Scientist: The target is a bacterial ArsR family transcriptional regulator: MELSMTHNLTDPMIEEVSGLFSALGDISRLKVLRTLLNASEPLSQGAVAKKAGLNQANASKHLSCLVRSGLVKRDPDGNTVYYSLVQPLVSNLCDLVCGHVSSRAKSTYQALR

The starting design is an antibody Fv: VH: QVQLQESGPGLVKPSETLSLTCTVSGFSVSDYSLHWVRQAPGKGLEWLGVILDDGYIYYNTPFTSRLTISVDTSKNQFSLKLSSVTAADTAVYYCARLTVLALPHWGQGTLVTVSS VL: EIVLTQSPDFQSVTPKEKVTITCRASQSVNRYLHWYQQKPDQSPKLLIKHANKLESGIPSRFSGSGSGTDFTLTINSLEAEDAATYYCQQYYDVLSTFGQGTKLEIK

How does it sit on the target?

Colleague: I number each chain sequentially, with HC for the antibody's heavy chain and LC for its light chain. HC loops lie against the target strand from K73 to D77. There HC D53 forms a salt bridge with target R74, and the backbones of HC V100 and L101 hydrogen-bond to target D75. LC CDR1 and CDR2 meet the target loop from A39 to P42, while LC CDR3 reaches target V86, Q87 and S91. All structures and binding changes here are computed by a model, not measured.

Scientist: What does T to E at position 99 in HC CDR3 do?

Colleague: Predicted binding is greatly reduced. HC T99 rests against target D77, and the glutamate has no reliable modelled position. A plausible cause is repulsion, since it brings a negative charge near target D75 and D77. The starting design remains the baseline, the best design so far.

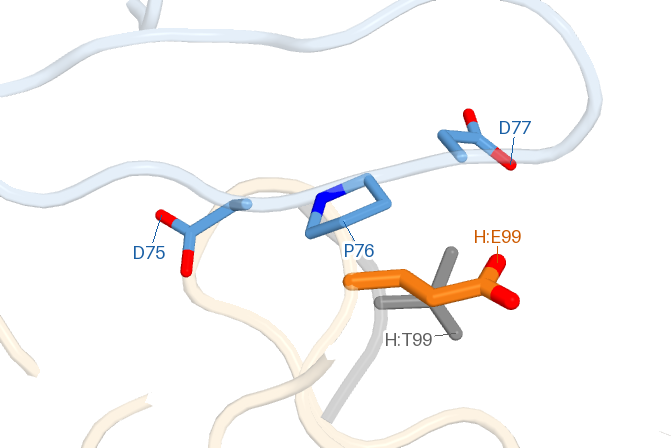
T to E at HC position 99, with the old side chain gray, the new one orange, and target D75, P76 and D77 blue. In every panel, a dashed line is a polar contact in that particular model; the discussion ignores those that don't recur across predictions.

Scientist: And D to F at position 31 in HC CDR1?

Colleague: That reduces predicted binding, so the aspartate stays. HC D31 only grazes target P76, and the phenylalanine cannot be placed with confidence. A small charged group becomes a large hydrophobic one, but the contacts do not explain the loss.

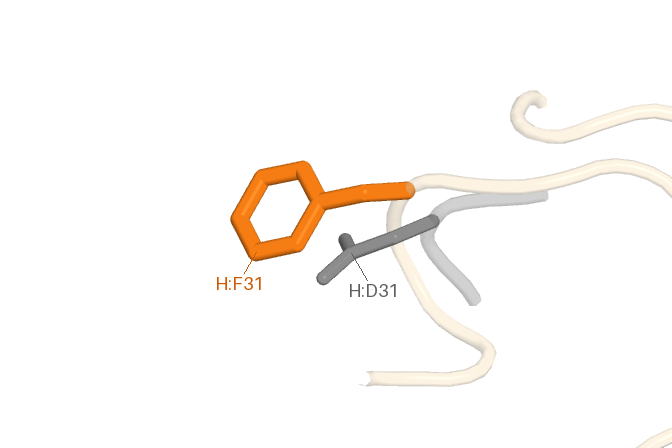
D to F at HC position 31, with no target residue near enough to be drawn.

Scientist: What about Y to S at position 58 in HC CDR2?

Colleague: Predicted binding is sharply reduced, and the variant is dropped. HC Y58 makes only a glancing contact with target V86, and where the serine sits is uncertain. The ring may help support its own loop, though that is an inference.

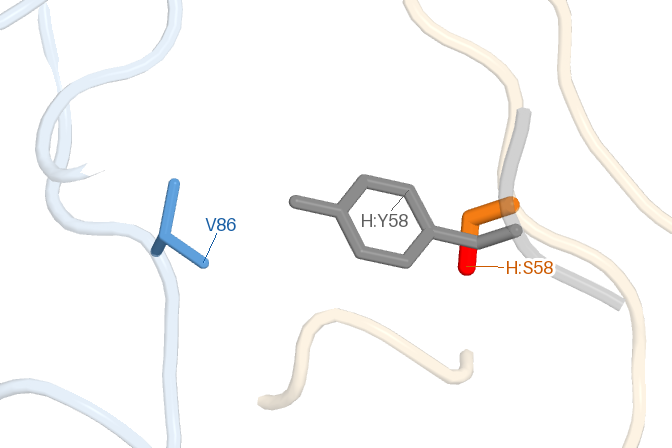
Y to S at HC position 58, shown with target V86.

Scientist: How does N to K at position 30 in LC CDR1 fare?

Colleague: It improves predicted binding and joins the baseline. LC N30 hydrogen-bonds to the backbone of target A39. The lysine keeps that bond, reaches the backbone of target L37 at the end of a helix, and lies against target S40. Its neighbour LC R31 also gains a salt bridge with target E41. A long, positively charged side chain probably suits the exposed carbonyls where the helix ends.

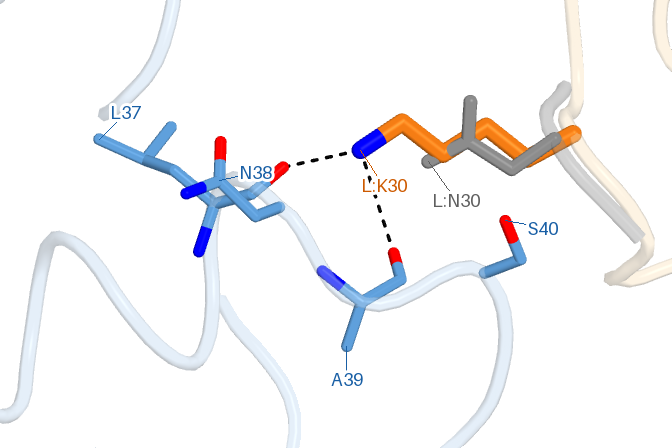
N to K at LC position 30, shown with target L37, N38, A39 and S40.

Scientist: In the same loop, what follows from Y to S at position 32?

Colleague: Predicted binding is essentially unchanged. LC Y32 lies across target S40, E41 and P42 and hydrogen-bonds to the E41 backbone, whereas the serine makes no lasting contact. LC K30 also loses its hold on target A39 and S40, while HC L101 gains contact with target S84. That gain might compensate, or the ring may contribute less than its contacts suggest. The baseline keeps the tyrosine.

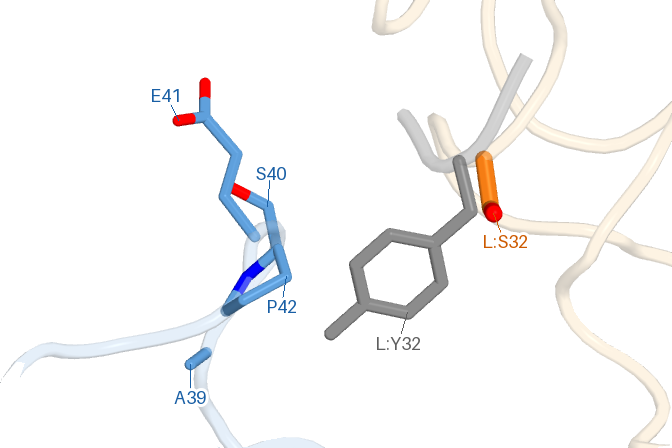
Y to S at LC position 32, shown with target A39, S40, E41 and P42.

Scientist: What happens with D to V at position 93 in LC CDR3?

Colleague: There is a large reduction in predicted binding, so the aspartate is retained. LC D93 only brushes target Q87 and P88, and the valine has no dependable placement. A branched hydrophobic residue might disturb the loop that presents LC Y92 and V94, but the direct contacts leave the cause open.

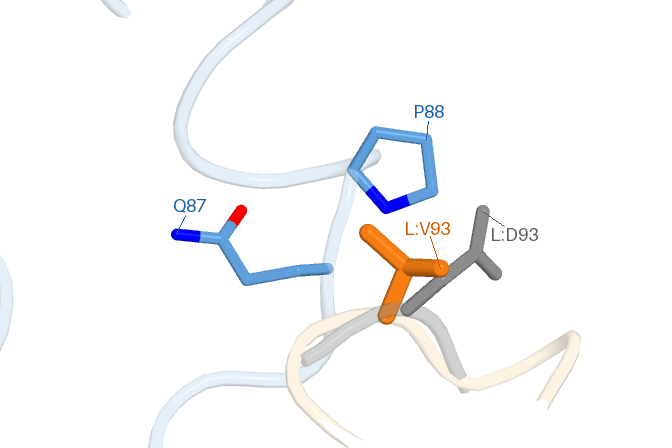
D to V at LC position 93, shown with target Q87 and P88.

Scientist: Back in HC CDR2, what about Y to I at position 58?

Colleague: Predicted binding is greatly reduced, and the baseline stands. The tyrosine's light touch on target V86 gives way to an isoleucine whose position is unclear. Since neither small, polar serine nor hydrophobic isoleucine substitutes, something particular to tyrosine, perhaps its flat ring, seems to matter.

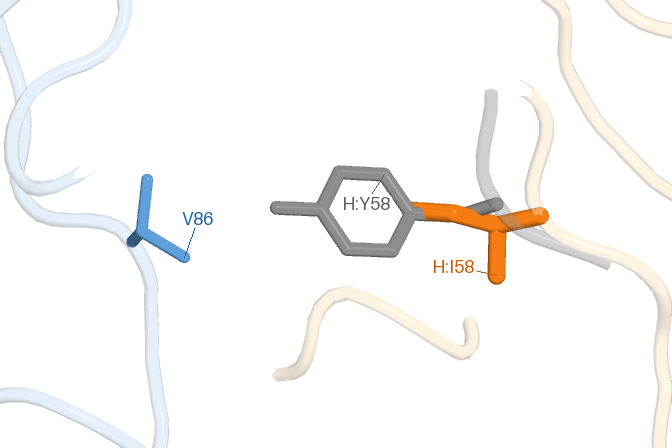
Y to I at HC position 58, shown with target V86.

Scientist: And L to I at position 101 in HC CDR3?

Colleague: This mutation reduces predicted binding and is left out. Both residues touch target P42 and bond to target D75 through their backbone. LC Y32 loses its hydrogen bond to the target E41 backbone, but the LC S32 variant lacks that bond too, without a penalty. Branching nearer the main chain may fit less well, although the contacts do not show it.

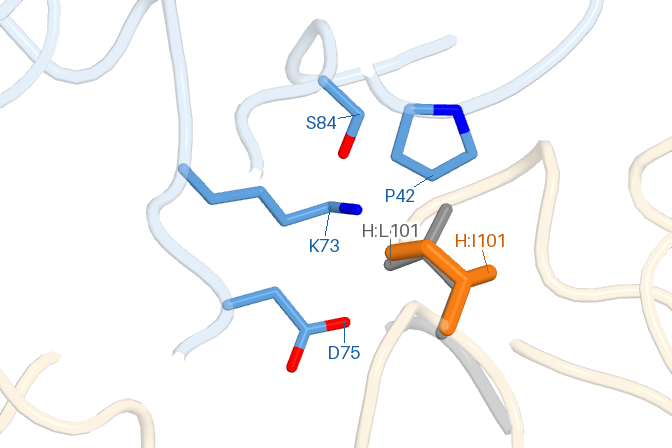
L to I at HC position 101, shown with target P42, K73, D75 and S84.

Scientist: What does T to E at HC position 99 do now that the baseline carries LC K30?

Colleague: Again predicted binding is strongly reduced, and the threonine stays. Its contact with target D77 is traded for a glutamate with no trustworthy placement, which fits the same suspected repulsion from this acidic strand.

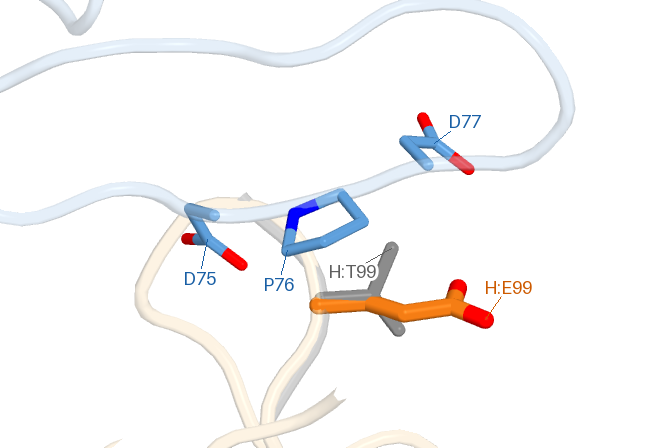
T to E at HC position 99, shown with target D75, P76 and D77.

Scientist: How about R to K at position 31 in LC CDR1?

Colleague: That leaves predicted binding about the same. The lysine still lies against target S40, but lacks the arginine's backbone hydrogen bond to it and the salt bridge with target E41. Those bonds apparently add little, perhaps because water competes for them. The baseline keeps the arginine.

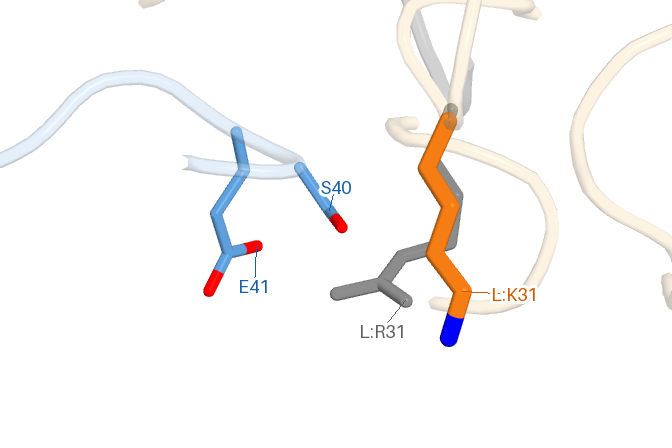
R to K at LC position 31, shown with target S40 and E41.

Scientist: What comes of Y to N at position 32 in HC CDR1?

Colleague: Predicted binding is reduced, so the variant is set aside. HC Y32 sits against target P76, while the shorter asparagine makes no stable contact. The bond from LC Y32 to the target E41 backbone also goes. Aromatic rings pair well with proline, and losing that pairing is the likelier cost.

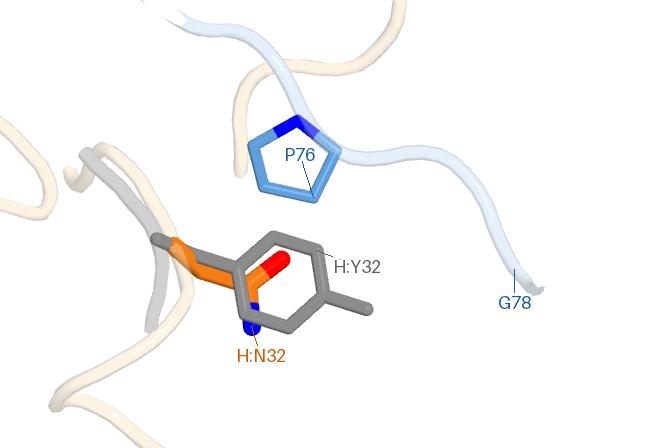
Y to N at HC position 32, shown with target P76 and G78.

Scientist: And L to Q at position 98 in HC CDR3?

Colleague: Predicted binding is improved, and this variant becomes the baseline. HC L98 touches target D75 but cannot hydrogen-bond through its side chain. The glutamine keeps the contact and adds a hydrogen bond, so its amide is probably a better neighbour for the carboxylate. The gain comes even though LC R31 and Y32 lose their bonds to target E41.

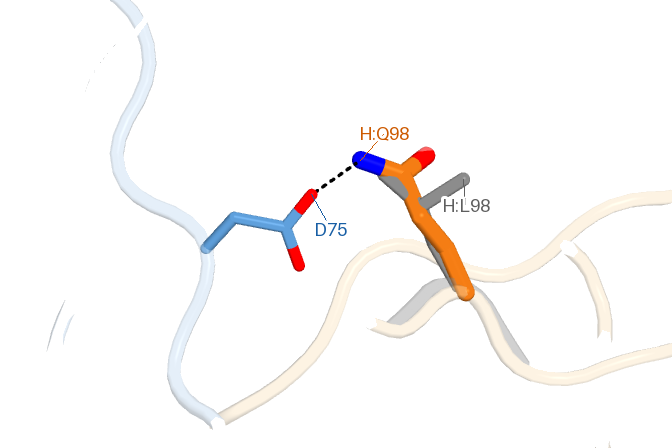
L to Q at HC position 98, shown with target D75.

Scientist: What does V to H at position 94 in LC CDR3 give?

Colleague: It reduces predicted binding and is not kept. LC V94 nestles against target V86 and pairs backbone to backbone with target Q87. The histidine preserves that pairing and bonds further to the Q87 backbone, but gives up V86. Elsewhere, HC L52 parts from target K73, and LC Y92 loses its hydrogen bond to target S91. The added bond seems not to repay these losses.

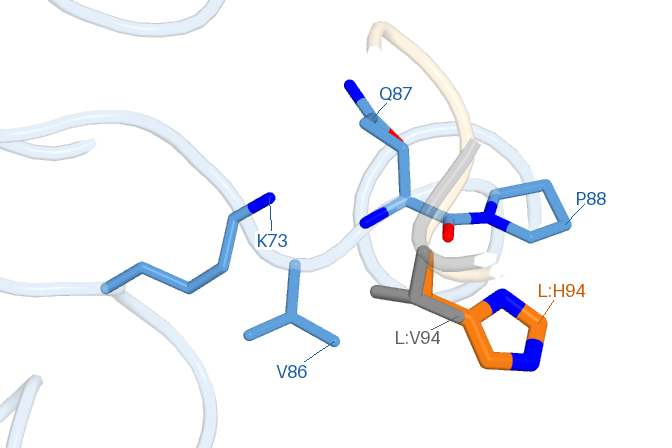
V to H at LC position 94, shown with target K73, V86, Q87 and P88.

Scientist: And V to W at LC position 94?

Colleague: Here too predicted binding is reduced, so the valine remains. The tryptophan keeps the backbone bond with target Q87 but leans on target P88 instead of V86, and the same HC L52 and LC Y92 contacts disappear. Together these variants suggest that a bulky ring here shifts the surrounding interface.

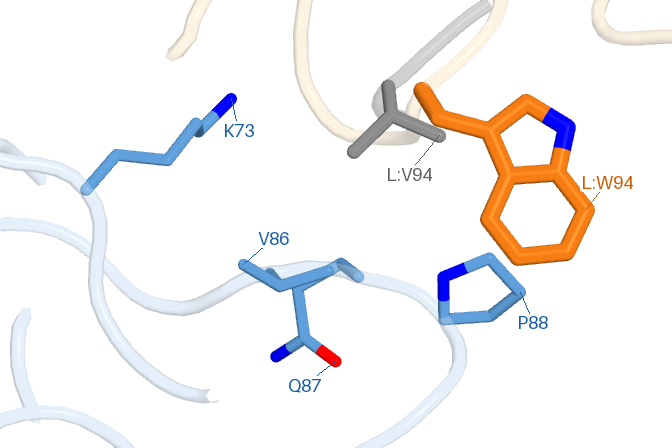
V to W at LC position 94, shown with target K73, V86, Q87 and P88.

Scientist: What about D to A at position 54 in HC CDR2, together with L to Q at position 101 in HC CDR3?

Colleague: The pair improves predicted binding, and both enter the baseline. HC Q101 keeps the leucine's contact with target P42 and its backbone bond to target D75. It also lies against target S84 and hydrogen-bonds to target K73 and S84, polar partners that suit an amide. HC D54 has no persistent contact and the alanine just skims target V67, but nearby HC Y56 now settles against target R68 and S69 and bonds to the R68 backbone. Neither mutation appears alone, so the credit cannot be divided.

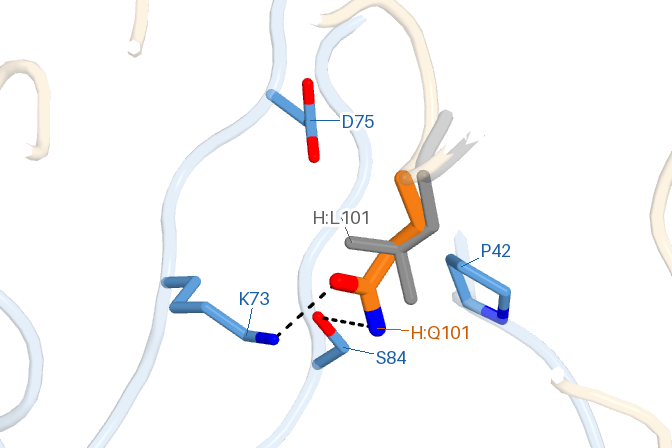
L to Q at HC position 101, shown with target P42, K73, D75 and S84.

Scientist: How does L to T at position 52 in HC CDR2 fare?

Colleague: Predicted binding is reduced, and the leucine stays. HC L52 rests against target K73, whereas the threonine holds no consistent contact. HC Q101 gains a hydrogen bond to target D75, but that apparently cannot replace the leucine's nonpolar reach.

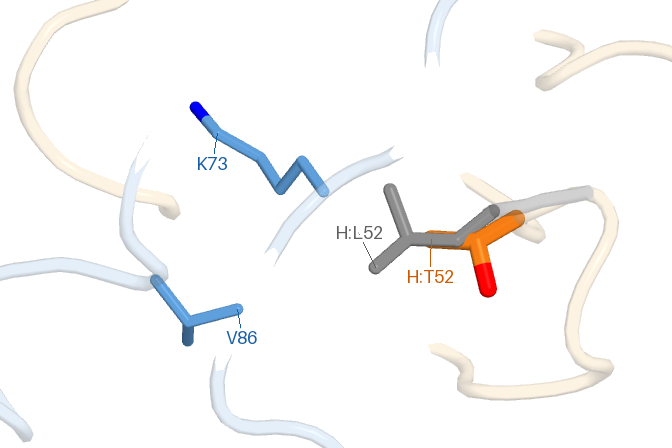
L to T at HC position 52, shown with target K73 and V86.

Scientist: Which design is best overall?

Colleague: The one with LC K30 and HC A54, Q98 and Q101. Its predicted binding is greatly improved over the start, and its interface is modelled with confidence. Its sequence is: VH: QVQLQESGPGLVKPSETLSLTCTVSGFSVSDYSLHWVRQAPGKGLEWLGVILDAGYIYYNTPFTSRLTISVDTSKNQFSLKLSSVTAADTAVYYCARQTVQALPHWGQGTLVTVSS VL: EIVLTQSPDFQSVTPKEKVTITCRASQSVKRYLHWYQQKPDQSPKLLIKHANKLESGIPSRFSGSGSGTDFTLTINSLEAEDAATYYCQQYYDVLSTFGQGTKLEIK

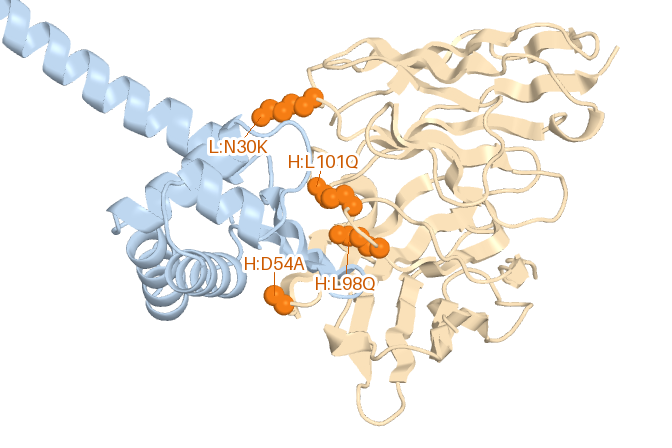
The whole final complex, with the target pale blue, the antibody pale orange, and side chains that differ from the start as orange spheres.

Scientist: So what does this target want from a binder?

Colleague: The predictions favor side chains that add hydrogen bonds while keeping existing contacts. That means lysine at LC 30 for the target backbone at L37 and A39, and glutamine at HC 98 for target D75. Glutamine at HC 101, facing target K73 and S84, is favored at least alongside alanine at HC 54.

They also favor keeping the close packing: tyrosine at HC 32 on target P76, leucine at HC 52 on target K73, and compact valine at LC 94 on target V86. HC D31, HC Y58 and LC D93 are worth preserving despite their scant contact, while LC 31 tolerates lysine and LC 32 serine. The predictions disfavor glutamate at HC 99 beside the target's acidic strand, isoleucine at HC 101, and bulky rings at LC 94.